The binder covered a largely helical surface of a Leptospira 3-phosphoshikimate 1-carboxyvinyltransferase domain protein, where leucines, glycines and a methionine formed a nonpolar patch bordered by arginines. All structures and effects on binding described here were computed predictions, not measurements.

Target sequence: MIPKKTKLKSREIEVPGDKSLSHRSVLFAALSKGKSKVTGFLEAEDPLNTMSAFAKLGLKVQKVKPGEYEFESPGKNKLVSPNVDLDFGNAGTGIRLSAGLICGLPGINATLTGDNSLKKRPMGRIIKPLSSMGASIVGLGEKETAPLKIEGKN

Starting design, an 82-residue minibinder: SFITLADVDPDRAVFFDEDDTGSVYALAYAFRDDDGRPMYRIVLTAGGRQWIDDLPASEDSADEAAEDAEMLYLFADMVEHQ

Computed backbone of the complex, before any changes:
Amino acid sequence: MIPKKTKLKSREIEVPGDKSLSHRSVLFAALSKGKSKVTGFLEAEDPLNTMSAFAKLGLKVQKVKPGEYEFESPGKNKLVSPNVDLDFGNAGTGIRLSAGLICGLPGINATLTGDNSLKKRPMGRIIKPLSSMGASIVGLGEKETAPLKIEGKN
Amino acid sequence: SFITLADVDPDRAVFFDEDDTGSVYALAYAFRDDDGRPMYRIVLTAGGRQWIDDLPASEDSADEAAEDAEMLYLFADMVEHQ
Repeated sequence: MIPKKTKLKSREIEVPGDKSLSHRSVLFAALSKGKSKVTGFLEAEDPLNTMSAFAKLGLKVQKVKPGEYEFESPGKNKLVSPNVDLDFGNAGTGIRLSAGLICGLPGINATLTGDNSLKKRPMGRIIKPLSSMGASIVGLGEKETAPLKIEGKN
Repeated sequence: SFITLADVDPDRAVFFDEDDTGSVYALAYAFRDDDGRPMYRIVLTAGGRQWIDDLPASEDSADEAAEDAEMLYLFADMVEHQ
């Protein structure tokens, strides 16, 4: 769970080298209109792929120094459909968390994809419950696998 | 009746989050099925409904169950608080 400091002007978040918290810091920053600062960001391929994906959705990203990033989001209602597929590499955490978030973004269309290993992982466990709740998400691969095509809920 | 965090052994819970009202929450926890097989249960409660999914335990299942619960929570929280 990402700690919230909503009463602070700059919203500072420490994610001390943690992969899961690093993914979540990007998602939190994207949903929160305004500036956020993250320290201790794990600069591994998986969290960086999530960061790149959200930059394509309109999150402004500034690297301050290794492990430290400043984000600026126009707010969840002002993010934009990307003009390219969002490539998560081998990041199971990144693609799954991002699918849930993007399904909730009004009017956002996106395709989430990854490497050959990620495309083999079954996604029915997320597609089925999201669809039953009214999300528009389908697996374009065999047996409900990535690429995941999402139309954001209005 | 709905499964809540109070129904779950705290040592077996691998994920829990809820909104300010407690009416939207997700929970994932370890349990054993009727045959004694290790399992994870993923629970989402939102909009007066509950979704439950069970998966067999493996080396990475705790993290996967927690991530799936979190993903469902993110979606439900956004939808319920548009």

The binder laid a helix across the patch, presenting Met71, Leu72, Leu74, Phe75 and Met78. Acidic residues on the same helix paired with the target's Arg24, Arg96 and Arg125, while the binder's strands reached target Arg125, Ser132 and Met133. Each variant was made from the running best and compared with it.

With M78L, the binder was predicted to bind the target much more tightly. Met78, on the helix, had touched target Leu31, Leu101, Gly104 and Leu105. Leucine kept all but Leu105, and the backbone of binder Glu64 gained a hydrogen bond to target Arg96. A branched, less flexible side chain may have suited this leucine-rich site, although the contacts hardly explained so large a gain. The variant became the running best.

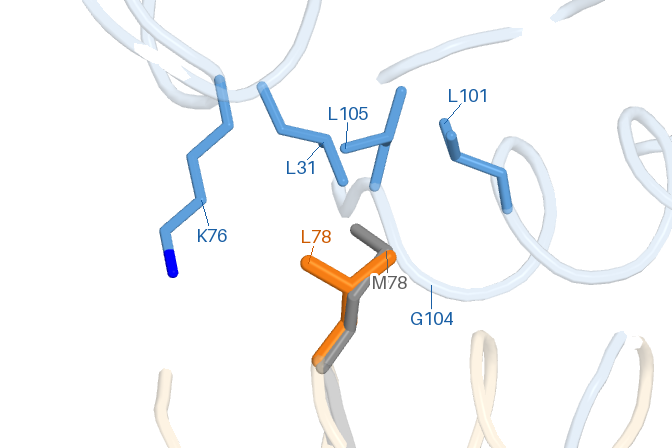
M78L with target Leu31, Lys76, Leu101, Gly104 and Leu105, showing the old side chain in gray, the new one in orange and the target's residues in blue. Only one of the repeated predictions is pictured each time, with dashes for its possible hydrogen bonds; only those that persist from model to model count as bonds in the text.

In short, the prediction for E70Y was little change in binding. Tyrosine at this helix position gave up the salt bridge to target Arg24 but still lay against Arg24 and Leu97, while binder Leu74 lost touch with that leucine. Either the salt bridge mattered little or the ring made up for it. Glu70 was retained.

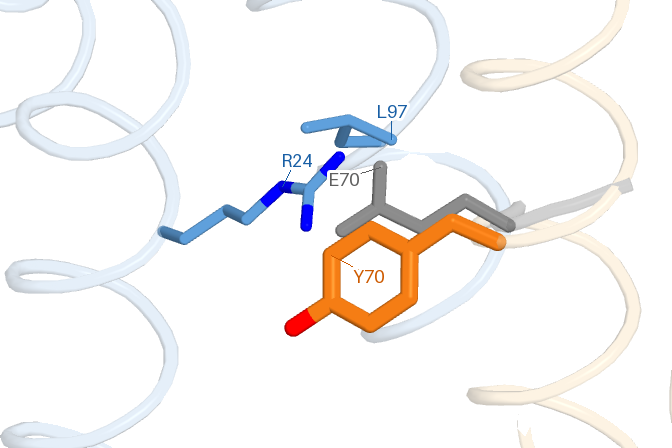
E70Y beside target Arg24 and Leu97.

E67W read as a probable loss in computed affinity. Glu67, on the helix, had formed a hydrogen bond to target Thr93 and a salt bridge to target Arg96. Tryptophan still touched Thr93 but made neither polar interaction, and a new contact between binder Val79 and target Lys153 apparently did not compensate. The site seemed to suit a carboxylate better than a bulky ring, and the replacement was dropped.

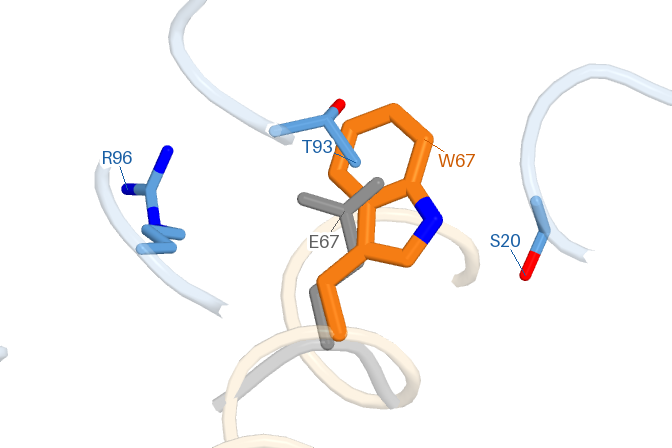
E67W with target Ser20, Thr93 and Arg96.

With L55E and E70Y together, the modelled binder held the target less tightly, and neither was kept. Tyr70 again lost the salt bridge to target Arg24. Since that replacement had been neutral alone, the loss pointed to L55E, on the fourth strand. Glu55 remained against target Arg125 without forming a salt bridge, so it may have brought the cost of partly burying a charge with little in return.

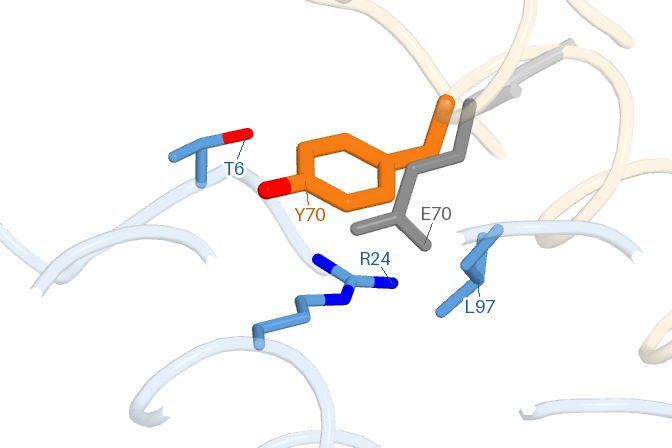
E70Y, from the pair with L55E, near target Thr6, Arg24 and Leu97.

For D11Y with E64D, the prediction came down to much weaker binding. Asp11, in a binder loop, had only grazed target Met1, and tyrosine found no lasting partner. On the helix, Asp64 formed salt bridges to target Arg96 and Arg125 in place of the backbone hydrogen bond, but binder Met71 lost contact with target Leu97 and Gly100. The new charge pairs may have come at the expense of nonpolar packing. Both replacements were discarded.

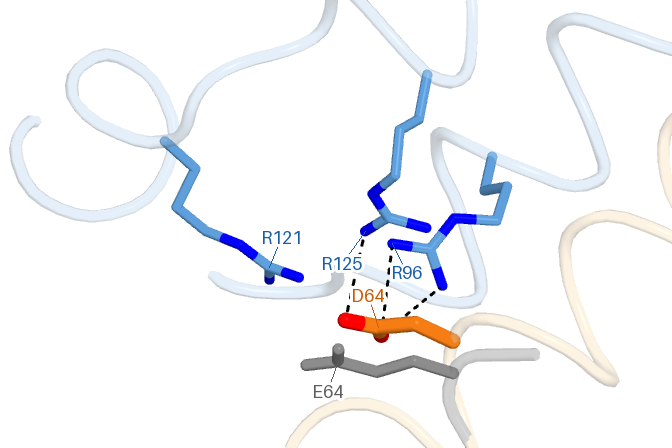
E64D among target Arg96, Arg121 and Arg125.

The reading for L55P with Q82S was a large loss in predicted affinity. Proline gave up the contact of Leu55 with target Arg125 and, lacking a backbone amide hydrogen, may also have disturbed its strand. At the binder's C terminus, Gln82 had hydrogen-bonded to the backbone of target Gly104 and rested on target Pro106, whereas the shorter serine held neither. Either change could have been responsible, and neither was carried forward.

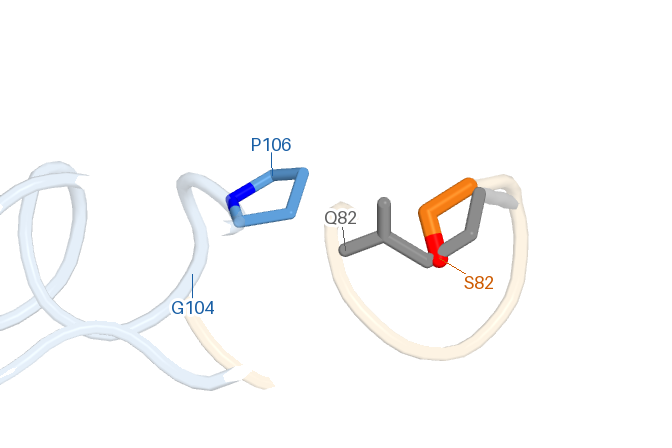
Q82S near target Gly104 and Pro106.

With D53Q and E70Q, the binder was expected to bind about as tightly as before. On the fourth strand, Gln53 turned a marginal contact with target Arg125 into a hydrogen bond to its backbone, although binder Leu55 lost touch with that arginine. Gln70 exchanged the salt bridge to target Arg24 for a hydrogen bond and kept its packing. These trades may have balanced, and the running best stood.

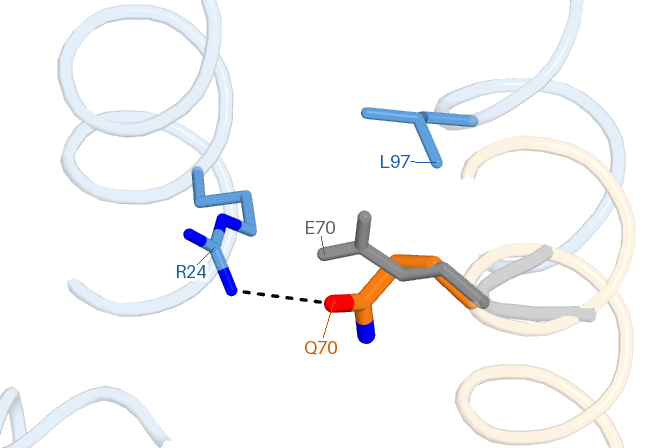
E70Q beside target Arg24 and Leu97.

In brief, E70F with F75S gave far worse predicted binding. Phe75, on the helix, had filled a site lined by target Gly100, Cys103, Gly104, Leu130, Met133 and Ala135. Serine reached only Gly100, hydrogen-bonding to its backbone. Phe70 lost the salt bridge to target Arg24 but added contact with target Phe28. Because a ring had been tolerated at position 70, the space vacated by Phe75 was the likelier cause. The pair was rejected.

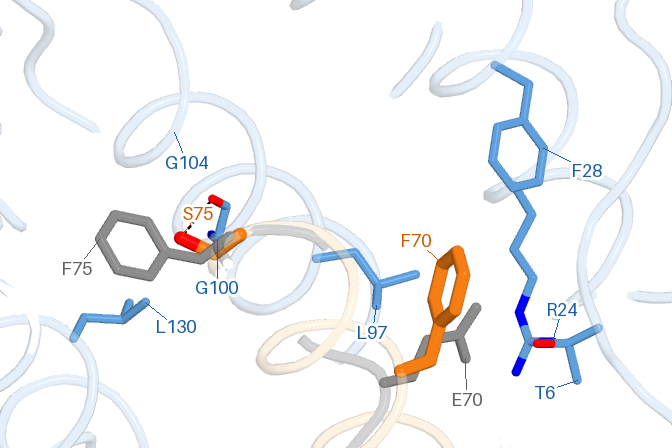
F75S and E70F with target Arg24, Phe28, Leu97, Gly100, Gly104 and Leu130.

A13V read as no real difference in computed affinity. This binder loop residue moved its contact from target Pro3 to Ile2, and binder Asp60 gained a salt bridge to target Arg125. Exchanging one small nonpolar contact for another at the target's N terminus seemed to matter little, and Ala13 stayed.

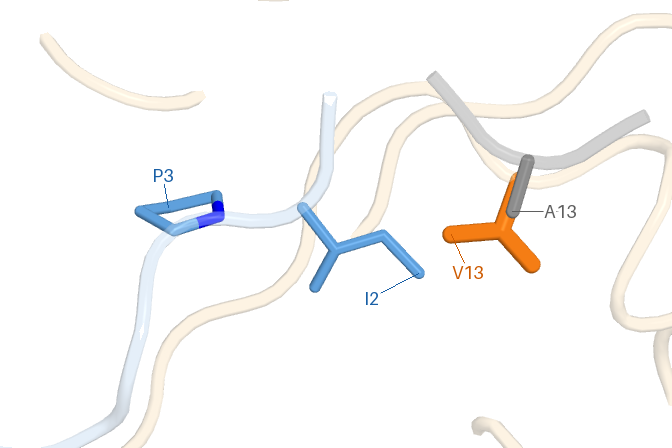
A13V next to target Ile2 and Pro3.

With V14L and E70D, the binder was predicted to bind less tightly. Position 14, on the first strand, only brushed target Pro3 with either side chain, and Asp70 preserved the interactions of glutamate with target Arg24 and Leu97. Salt bridges appeared elsewhere, to target Arg24, Arg121 and Arg125, while binder Glu64 lost its backbone hydrogen bond. The contacts did not clearly explain the decline, and the variant was set aside.

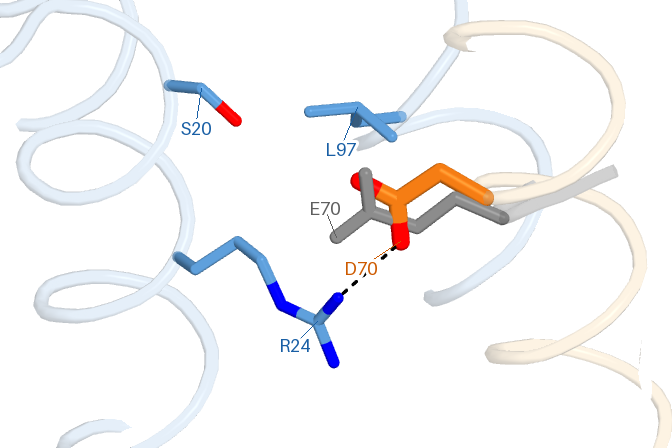
E70D with target Ser20, Arg24 and Leu97.

The short account of D11E with L44E was far weaker predicted binding, and the binder could no longer be placed reliably on the target. D11E was a conservative change at the fringe of the interface. L44E, however, put a charge on the third strand where leucine had met target Met133. Disruption of that nonpolar contact, or of the binder's own fold, was a plausible but unproven cause. Neither replacement was kept.

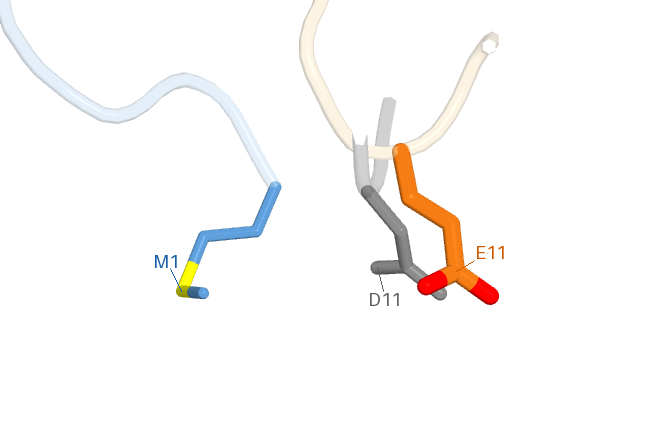
D11E near target Met1, with the variant laid onto the earlier design's pose.

D60V with F75Y read as a probable gain in computed affinity. Asp60, in a loop, had lacked a stable target contact, whereas valine leaned on target Arg125. Tyr75 preserved the contacts of phenylalanine and added hydrogen bonds to the backbones of target Met133 and Ala135. Binder Asp68 also settled against Arg125, losing its salt bridge to target Arg96. Either replacement could have supplied the gain, and both entered the running best.

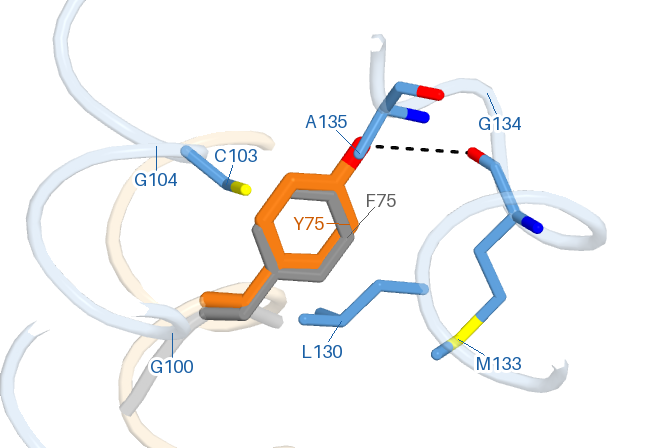
F75Y among target Gly100, Cys103, Gly104, Leu130, Met133 and Ala135.

With E64W and M71R, the binder was expected to bind far less tightly, and no dependable arrangement of the complex emerged. On the helix, Glu64 had only skimmed target Arg125, but Met71 had lain among target Arg96, Leu97, Gly100, Ile126 and Leu130. Arginine there would bring a positive charge into a mostly nonpolar site beside another arginine. That seemed the stronger explanation, although the bulk of Trp64 could have contributed. Both were dropped.

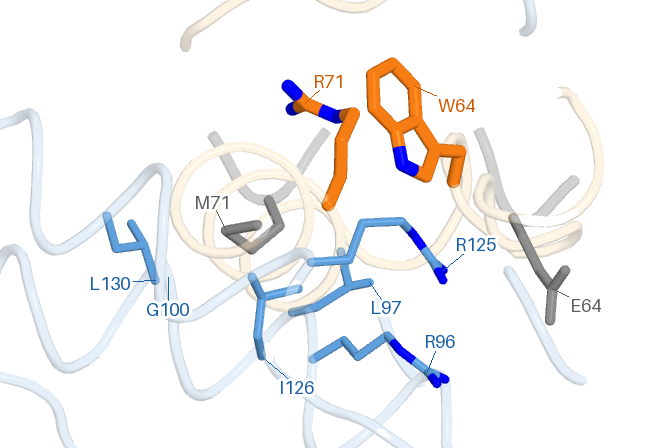
M71R and E64W with target Arg96, Leu97, Gly100, Arg125, Ile126 and Leu130, the variant laid onto the earlier design's pose.

For E70Q with Q82W, the prediction amounted to little or no change. Gln70 kept its packing without the salt bridge to target Arg24. Trp82 lost the hydrogen bond to target Gly104 but spread over target Lys76, Asn77, Leu105 and Pro106, so its broad ring may have compensated for the missing polar bond. The running best was unchanged.

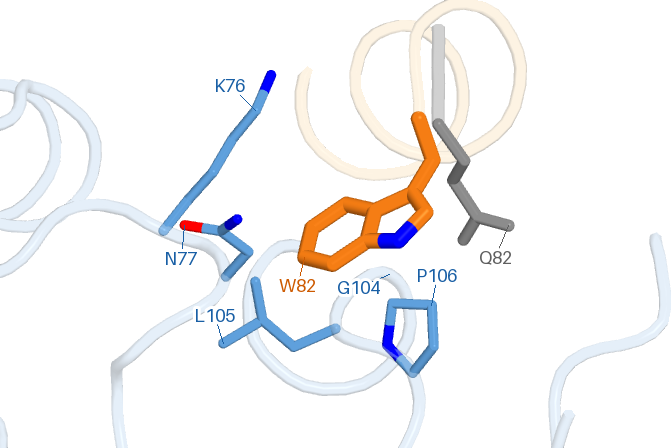
Q82W with target Lys76, Asn77, Gly104, Leu105 and Pro106.

The reading for L78R was a probable loss of predicted affinity. Arginine still touched target Leu31 and Gly104, but it lost target Leu101 and brought its charge close to target Lys76. Poorer nonpolar packing and repulsion between like charges were both reasonable explanations. Leu78 was retained.

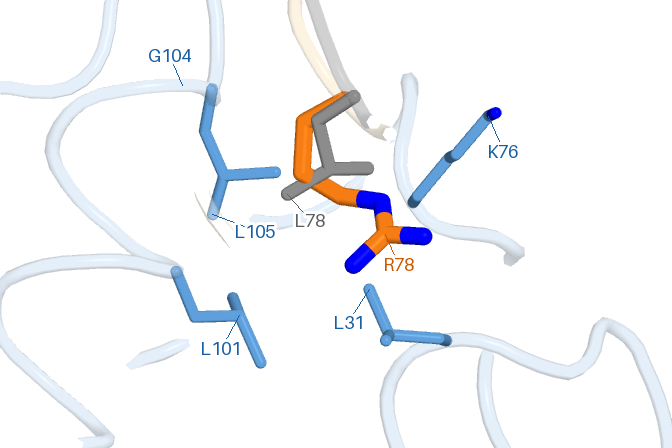
L78R with target Leu31, Lys76, Leu101, Gly104 and Leu105.

With Y73Q and Q82L, the modelled binder held the target much less tightly. Helix position 73 had no lasting target contact before or after. Leu82 left target Gly104 and Pro106 for Met133, the binder shifted on the surface, and its Leu74 lost target Leu97. Losing the terminal hydrogen bond without the broad contact that tryptophan had offered may have permitted the shift, though Tyr73 might also have supported the binder's own structure. The pair was discarded.

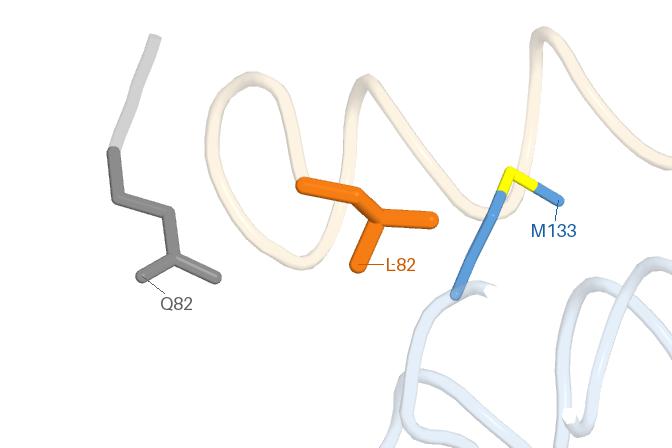
Q82L near target Met133, with the old binder laid onto the new pose.

In short, L44V with Y75F gave better predicted binding. Valine maintained the third strand's contact with target Met133. The restored Phe75 gave up the hydrogen bonds of tyrosine but kept its packing and reached target Lys153, as did binder Val79. Binder Trp51 gained a hydrogen bond to the backbone of target Ser132. Valine favors strands and may have helped seat the sheet, but its effect was not isolated. This variant became the running best, suggesting that the tyrosine hydroxyl was dispensable.

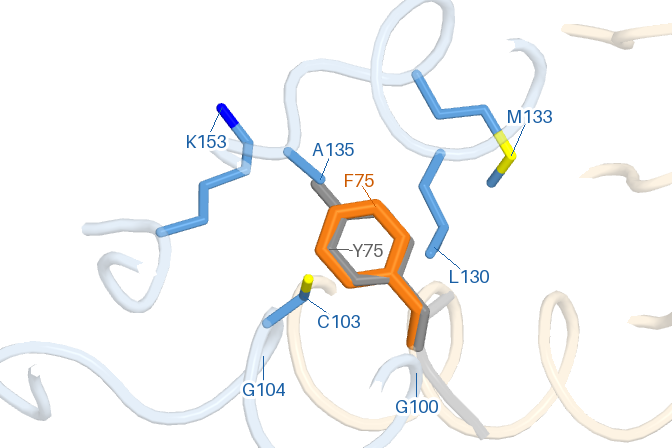
Y75F among target Gly100, Cys103, Gly104, Leu130, Met133, Ala135 and Lys153.

D68W read as a probable loss in computed affinity. Asp68, on the helix, had formed a salt bridge with target Arg125. Tryptophan touched a wider area, comprising target Arg96, Arg125 and Ile126, but removed that charge pair, and binder Leu55 lost its contact with Arg125. Although binder Glu59 now paired with the arginine, a small acid seemed the better fit at position 68, and Asp68 stayed.

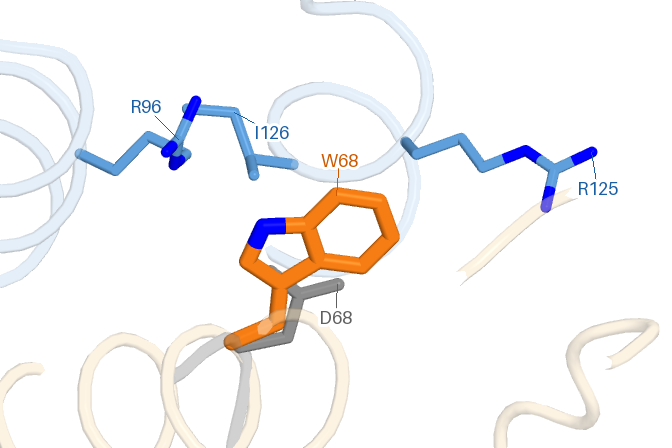
D68W beside target Arg96, Arg125 and Ile126.

With V44L and E67V, the binder was predicted to bind less tightly. Leu44 still met target Met133, but the hydrogen bond to target Ser132 and the contacts with target Lys153 disappeared. Val67 lay against target Thr93, Arg96 and Leu97 without the hydrogen bond or salt bridge of glutamate. The result was consistent both with E67W and with a preference for Val44, so the causes could not be separated. Neither replacement was kept.

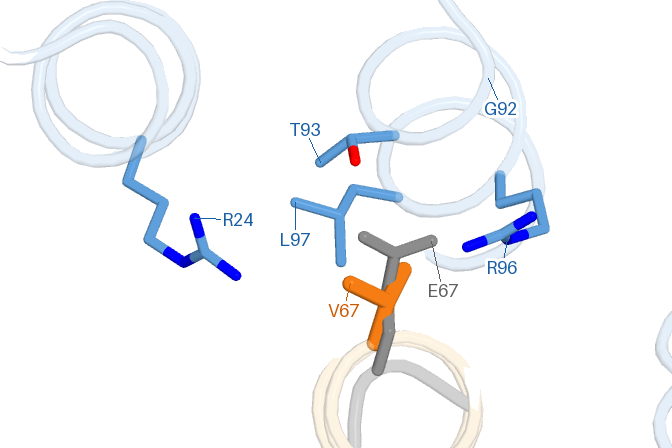
E67V with target Arg24, Gly92, Thr93, Arg96 and Leu97.

The best design overall was the variant produced by L44V with Y75F. It differed from the start by L44V, D60V and M78L, had a confidently modelled interface, and was predicted to bind far better than the starting design.

Final sequence: SFITLADVDPDRAVFFDEDDTGSVYALAYAFRDDDGRPMYRIVVTAGGRQWIDDLPASEVSADEAAEDAEMLYLFADLVEHQ

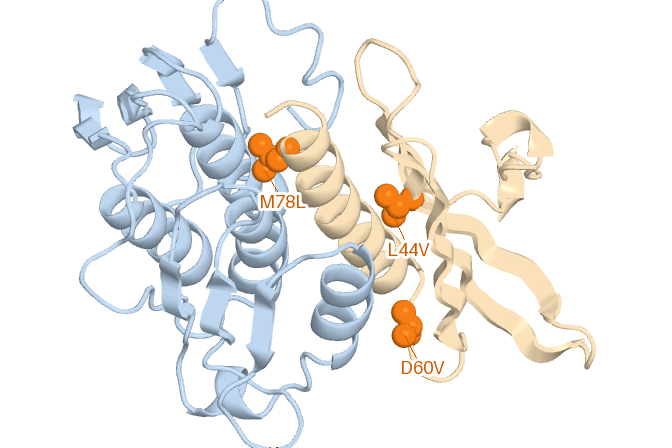
The whole final complex, with the target in pale blue, the binder in pale orange and the side chains that differ from the start as orange spheres.

The predictions favored a binder with a nonpolar helix face: methionine at position 71 against target Leu97 and Ile126, an aromatic ring at 75 over target Gly100 and Gly104, and leucine at 78 between target Leu31 and Leu101, supported by binder Leu72 and Leu74. Beside this core they favored acids, with binder Glu67 engaging target Thr93 and Arg96, and binder Asp68 pairing with target Arg125. Modest nonpolar side chains completed the interface, at binder position 44 against target Met133 and at 55 and 60 against target Arg125, although the valines at 44 and 60 were assessed only alongside other replacements.

Binder position 70 tolerated glutamate, glutamine or tyrosine, and position 82 accepted glutamine or tryptophan, both of which stayed in contact with target Pro106. The predictions disfavored arginine at 78, glutamate at 55 and tryptophan in place of the acids at 67 or 68. With less certainty, because the evidence came from paired replacements, they also disfavored charge at 44 or 71, proline at 55, serine at 75, and serine or leucine at 82. Additional salt bridges to the target's arginines did not by themselves signal tighter predicted binding.